Designing a minibinder against a Bacillaceae IDEAL domain-containing protein

The surface we want to cover is a helical stretch of an IDEAL domain-containing protein from Bacillaceae. Its middle is rich in leucine, isoleucine and valine, with charged and polar side chains toward either end. Against it lies a 68-residue minibinder, two helices joined by a loop.

Here is the target: MKNRKTYTEIMKSRNTLKMEKKQETVLDIYIQMVLDEAVLTRKLSLLQEKIDESLDRNDKPLFFKLAKEYAELRLII

And here is our starting binder: SNAEKLEESIRQLTSMFSKALERLSFAVALLSDELSPEDKAAIFNQAAAKIESTFRRLKDEAEREYGQ

Here is the predicted structure of the unmutated complex.
Amino acid sequence: MKNRKTYTEIMKSRNTLKMEKKQETVLDIYIQMVLDEAVLTRKLSLLQEKIDESLDRNDKPLFFKLAKEYAELRLII
Amino acid sequence: SNAEKLEESIRQLTSMFSKALERLSFAVALLSDELSPEDKAAIFNQAAAKIESTFRRLKDEAEREYGQ
């Protein structure tokens, strides 16, 4: 009898668990956003290197292709 | 040179990894005070492992691209 939780205590415990699970979901989304930004930043850095190399080689078709890809990725960030 | 590009890549990735861990630390600190320190540490460690795995993949890609 004294160890039984009241209805109010049970519902409070459920609401607390729902809030904690919601916070974990928001954290997961935020961390994925941080990782997505990092991956895109790295991709842009590598793409810029290839653009510079195409200019060094005077490879116009490659330069314009890569520059377009860079511009498209830049819009996401 | 490829050696210089690899060194620059490693430096950039190391900096980005450190920043991601700092962002994770701040986010974990905002979690409910009803979570125990042990629960917060477990959440940090799980997310940190995901961050490390992502940056290890990026580092491996750089080593393959500029391999010495």

Nothing here is measured: the structures and the effects on binding are a prediction model's guesses, presumably reasonable ones. Substitutions are always in the binder, and each design is built on the running best and compared with it.

1. We begin with A20P and E34M, which are predicted to impair binding. Ala20, in the first helix, only grazes the target's Val34, as Glu34 in the loop does the target's Thr16. Afterward, the binder cannot be placed reliably. Proline disrupts helical hydrogen bonding, so it is the likelier cause, though the pair leaves that open. We keep the starting design.

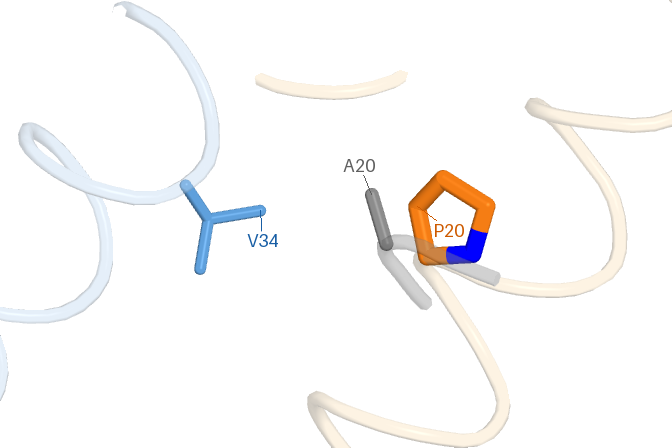
A20P laid onto the earlier pose near target Val34, with the old side chain gray, the new one orange and target residues blue. In every panel, a dashed line is a polar contact in that particular model; the text follows the consensus of the predictions, so the two can differ.

2. With M16V and R23I, both in the first helix, predicted binding is much weaker. Met16 rests on the target's Ala38 and Thr41, and Arg23 lies along its Tyr30 and Val34. The variant has no dependable pose. Both replacements are shorter and branch near the backbone, so they may lack the reach these sites need.

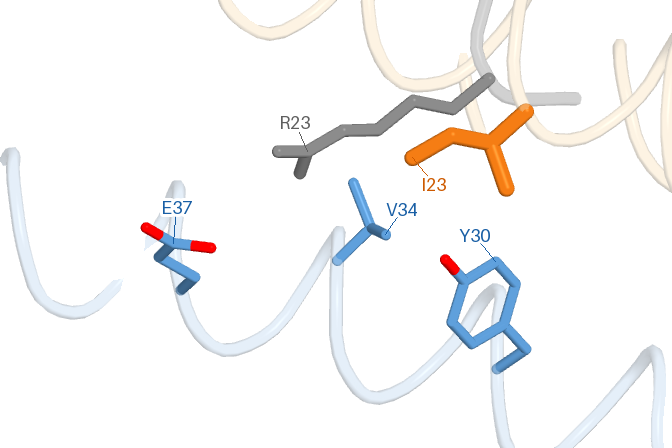
R23I with target Tyr30, Val34 and Glu37.

3. Next, L24W and E65L are predicted to be strongly deleterious. Leu24, in the first helix, sits against the target's Ile31, while Glu65, in the second, has no lasting contact. The new complex is uncertain, but a reasonable inference is that tryptophan crowds a space suited to leucine.

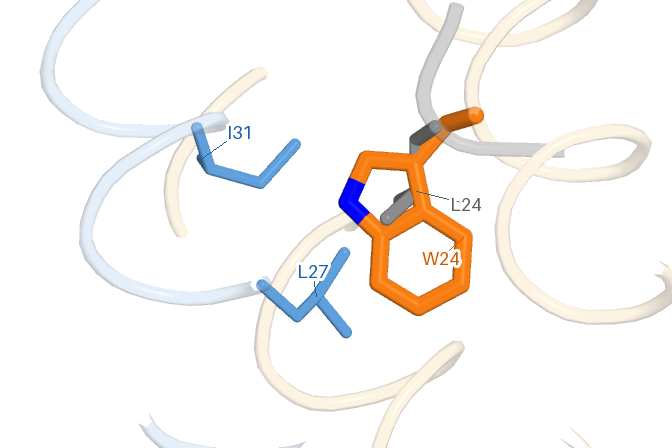
L24W laid onto the earlier pose, beside target Leu27 and Ile31.

4. L13F with R57A is predicted to be neutral. Leu13, in the first helix, brushes the target's Arg42, and Arg57, in the second, brushes its Val39. The binder shifts, and neither replacement keeps a steady contact, suggesting that those light touches contribute little. We carry neither forward.

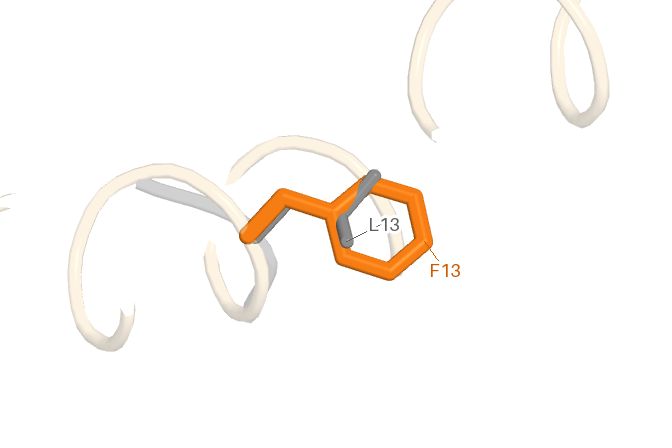
L13F, with the old binder laid onto the new pose and no target residue close enough to draw.

5. Q12E and Q46K leave predicted binding about the same. In the first helix, Gln12 hydrogen-bonds to the target's Arg42 and Ser45, whereas Glu12 forms a salt bridge with that arginine. In the second, Lys46 bridges to the target's Glu24, where Gln46 had no steady partner. The pose shifts too, bringing Leu24 against target Leu27, and Ser32 and Glu34 against target Met19. Gains and losses may cancel, and the starting design remains the running best.

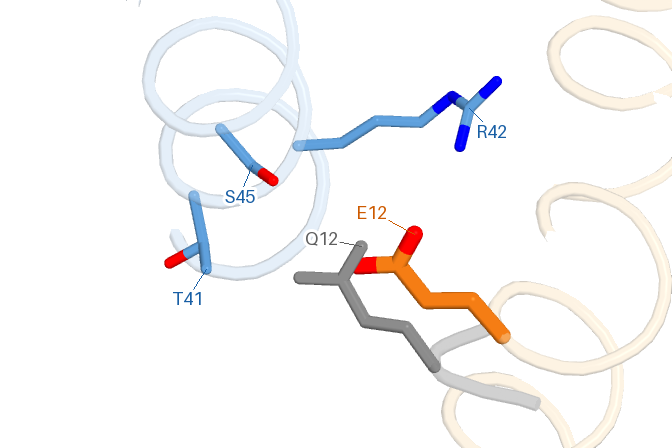
Q12E with target Thr41, Arg42 and Ser45.

6. Now take R23F and L24V, which are predicted to impair binding severely. The original neighbors cover the target's Tyr30, Ile31 and Val34, and the variant finds no convincing position. Both replacements are hydrophobic, so greasiness alone seems insufficient for this patch. Length and shape probably matter as well.

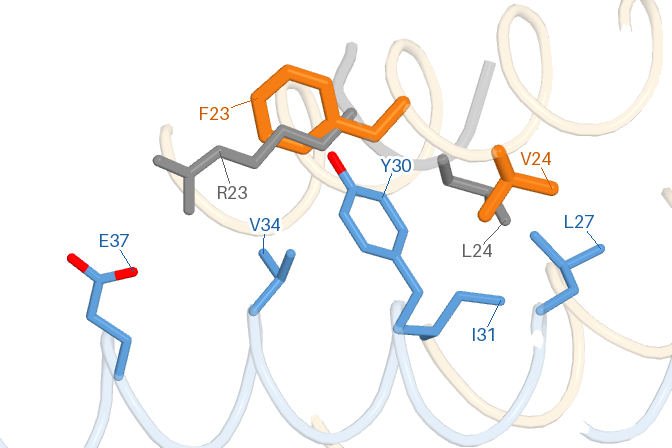
R23F and L24V with target Leu27, Tyr30, Ile31, Val34 and Glu37.

7. For L13P and I43E, predicted binding is far weaker. Leu13 only skims the target's Arg42, and Ile43, in the second helix, its Leu27, so lost contacts hardly explain this. With no trustworthy pose, we can only infer that proline distorts the first helix, or that glutamate is unwelcome beside the target's leucine and acidic Glu24.

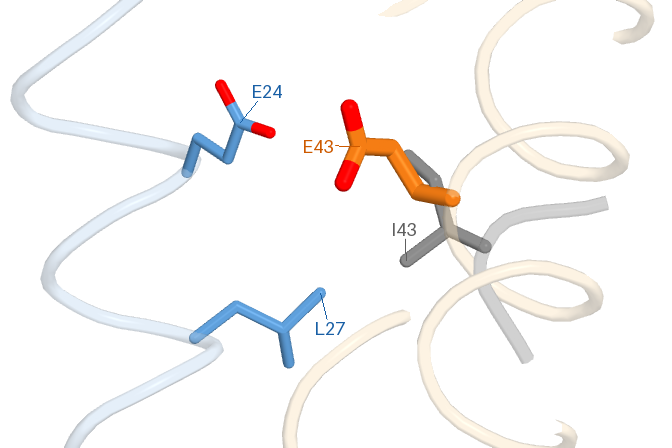
I43E with target Glu24 and Leu27.

8. The pair L24Y and I51L is predicted to be highly deleterious. Leu24 and Ile51 meet the target's Ile31 from different helices, and Ile51 also touches its Leu35. The variant's placement is unresolved. Tyrosine may be too bulky here, and even leucine's different branching could spoil a close fit.

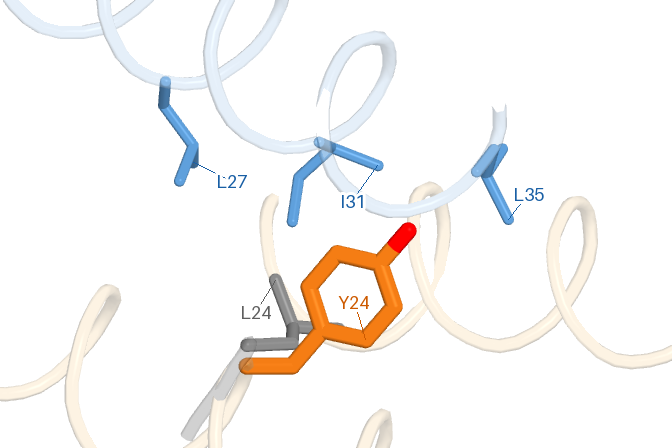
L24Y laid onto the earlier pose, near target Leu27, Ile31 and Leu35.

9. M16Y and S32H are predicted to impair binding. Met16 lies on the target's Ala38 and Thr41, while Ser32, in the loop, makes a backbone hydrogen bond with its Gln23. No reliable arrangement emerges afterward. A rigid ring may fit less well than flexible methionine, or histidine may disturb the loop.

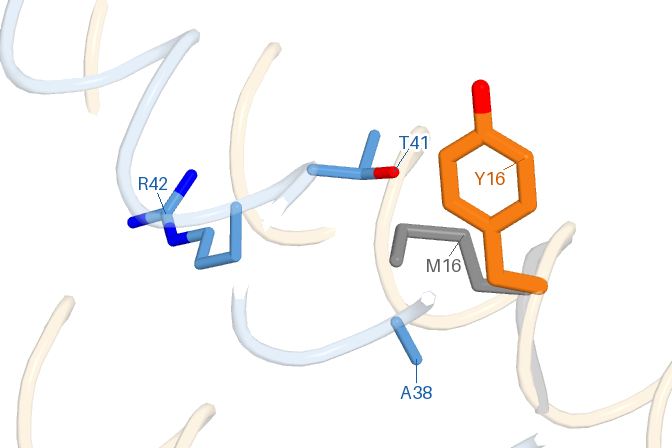
M16Y laid onto the earlier pose, with target Ala38, Thr41 and Arg42.

10. Bring in E34Y and I51K, and predicted binding is much weaker. Glu34 is peripheral, just reaching the target's Thr16, but Ile51 nestles against its Ile31 and Leu35. The new pose is uncertain, though the cost of burying a charge in that nonpolar patch is a plausible explanation.

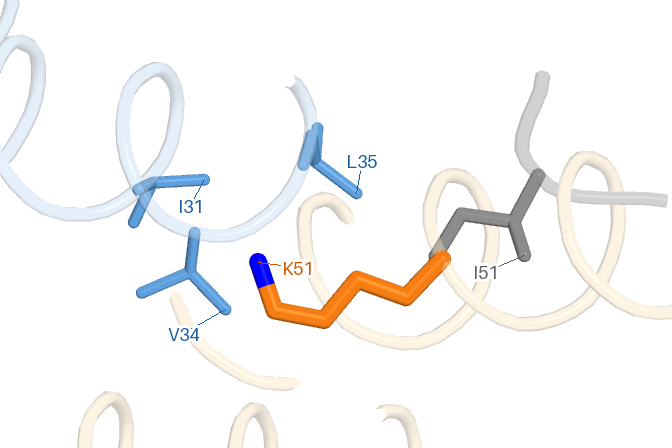
I51K with target Ile31, Val34 and Leu35.

11. D39S and A47L, both in the second helix, are predicted to improve binding greatly. Neither original residue holds a steady contact. Now Ser39 hydrogen-bonds to the target's Glu20, and Leu47 settles against its Leu27, Asp28 and Ile31. Elsewhere, Ala27 and Leu31 gain contact with target Leu27, and Ser32 with target Met19. Leucine probably fills a gap left by alanine, while serine may relieve repulsion between acidic groups. We cannot divide the credit, and both enter the running best.

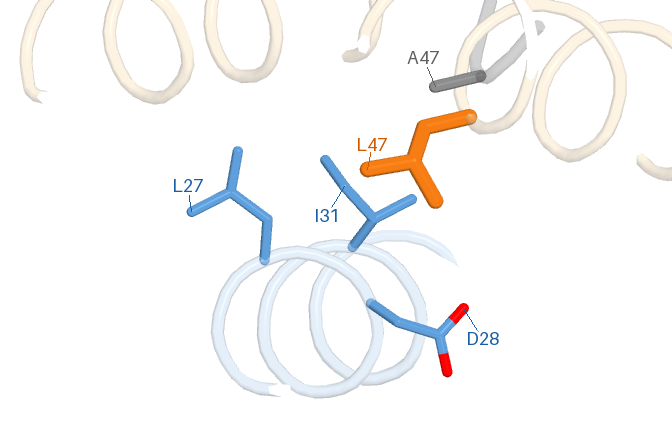
A47L with target Leu27, Asp28 and Ile31.

12. On that background, E8R and Q46K are predicted to be beneficial. Glu8, in the first helix, has no steady partner, but Arg8 forms a salt bridge with the target's Glu49. Lys46 turns a glancing contact with the target's Glu24 into a salt bridge. Gln12 gains a hydrogen bond to target Ser45, although Lys5 loses its bridge to target Glu49. Positive charges appear to suit these acidic spots, but Q46K was also in neutral design 5, so its own contribution is unclear. Both substitutions are carried forward.

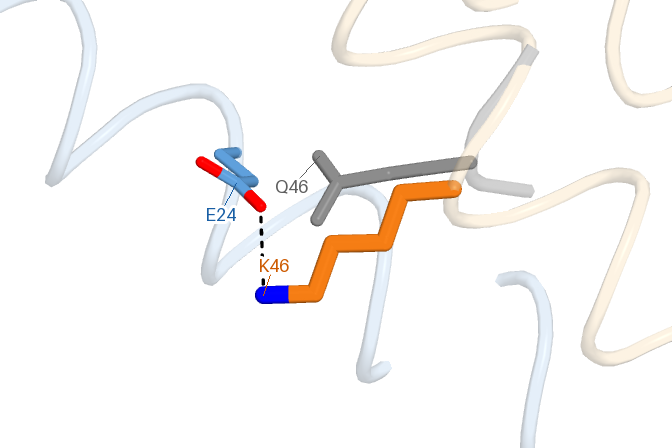
Q46K with target Glu24.

13. With F55I and L58V, in the second helix, predicted binding is far weaker. Phe55 covers the target's Leu35 and Ala38, and Leu58 lightly touches its Val39. The variant cannot be positioned with confidence. Smaller, beta-branched side chains may leave a hollow or make the helix less stable.

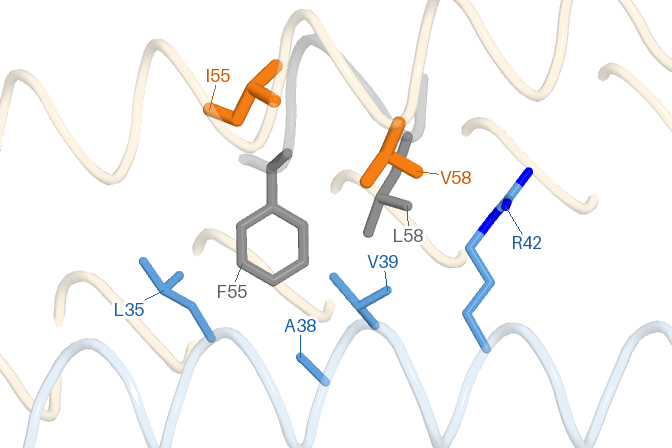
F55I and L58V with target Leu35, Ala38, Val39 and Arg42.

14. K5T and L24V are predicted to impair binding sharply. Lys5, early in the first helix, forms a salt bridge with the target's Glu53, whereas Thr5 merely grazes its Glu49. Val24 still meets target Ile31, but Met16 loses target Thr41 and Phe55 loses target Ala38, suggesting a wider loosening. L24V also fared badly in design 6, though neither design isolates it.

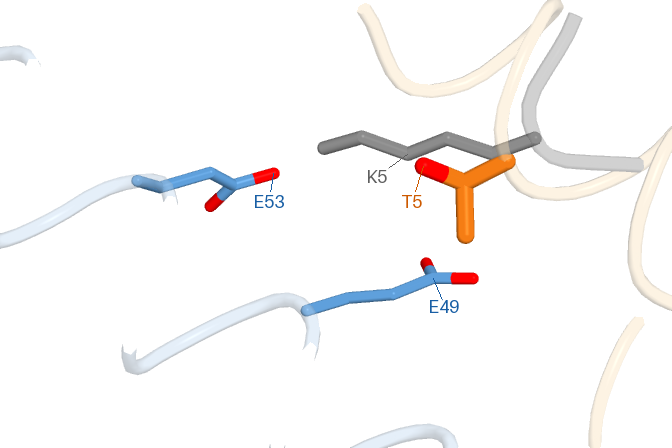
K5T with target Glu49 and Glu53.

15. Together, I51Y and L58F are predicted to be strongly deleterious. Ile51 fits against the target's Ile31 and Leu35, with Leu58 at the fringe near its Val39. We have no secure pose for the variant, but the aromatic rings may crowd the interface or the binder's own core.

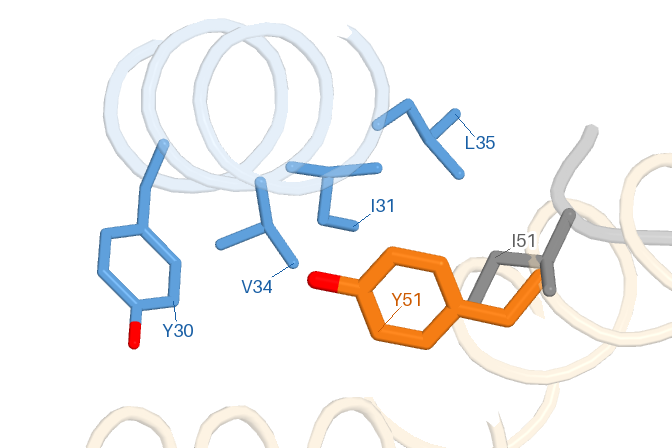
I51Y with target Tyr30, Ile31, Val34 and Leu35.

16. After R23E and A27S, both in the first helix, predicted binding is weaker. In the running best, Arg23 lies on the target's Tyr30 and Val34 and forms a salt bridge with its Glu37. Glu23 offers only a hydrogen bond to that tyrosine. Ser27 keeps alanine's contact with target Leu27 but not target Tyr30, and Gln12 loses its bond to target Ser45. Reversed charge and reduced nonpolar contact could both contribute.

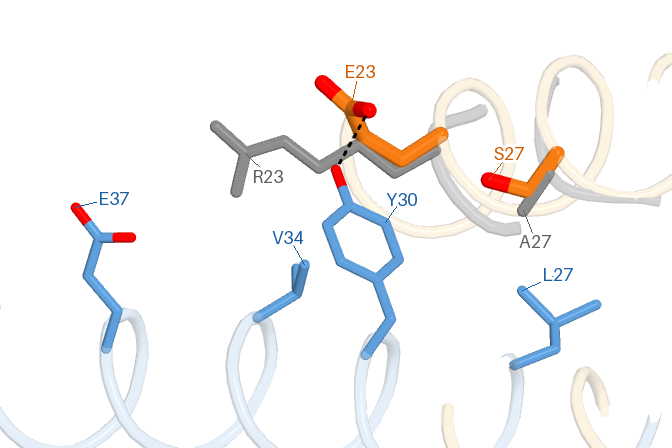
R23E and A27S with target Leu27, Tyr30, Val34 and Glu37.

17. R23L and E34T are predicted to impair binding. Leu23 retains the target's Val34 but gives up its Tyr30 and Glu37. In the loop, Glu34 rests on target Met19, whereas Thr34 only brushes target Glu20, and Ser32 and Leu35 also lose that methionine. Either site could be responsible, though arginine's combination of length and positive charge seems hard to replace.

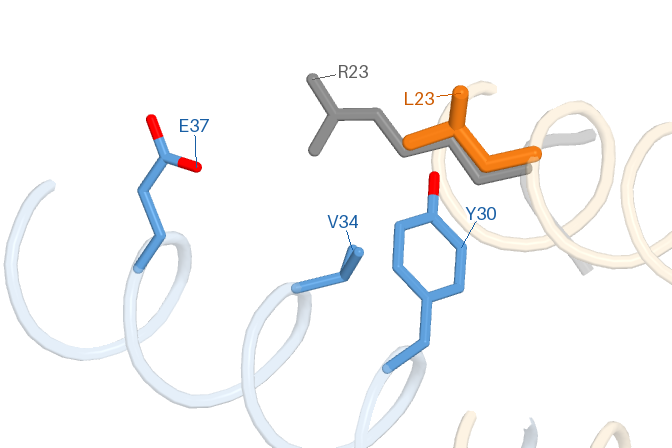
R23L with target Tyr30, Val34 and Glu37.

The best overall is therefore design 12, carrying E8R, D39S, Q46K and A47L. Its interface is modelled with confidence, and its predicted binding is much stronger than that of the start.

Here is its sequence: SNAEKLERSIRQLTSMFSKALERLSFAVALLSDELSPESKAAIFNKLAAKIESTFRRLKDEAEREYGQ

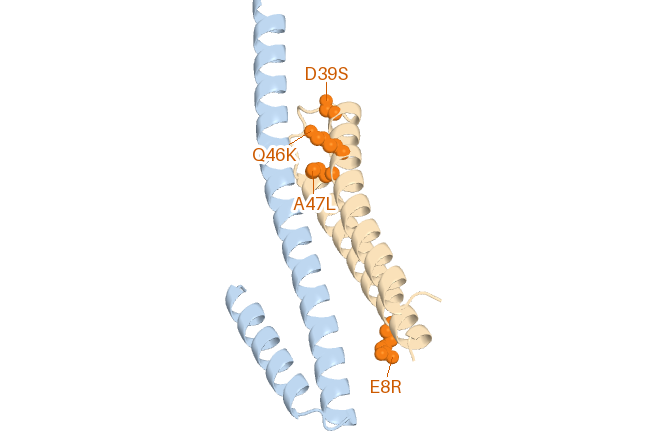
The whole final complex, with the target pale blue, the binder pale orange and side chains that differ from the start as orange spheres.

So what does this target want? At the center, the predictions favor closely fitted nonpolar side chains: binder Leu24, Ala27, Leu47 and Ile51 around target Leu27, Ile31 and Leu35, with binder Met16 and Phe55 over target Ala38. At binder position 23 they favor arginine, which can lie along target Tyr30 and Val34 while reaching its Glu37.

Around that center, they favor positive charges facing acids: binder Lys5, Arg8, Lys46 and Lys50 opposite target Glu53, Glu49, Glu24 and Asp28, respectively. Binder Ser9 and Gln12 supply hydrogen bonds to target Arg42, and the loop covers target Met19 and Gln23.

Because substitutions come in pairs, lessons about single positions remain inferences. Still, the predictions argue against proline within the helices, large rings at binder positions 16, 24 and 51, charge at position 51, and shortening side chains that already reach the target.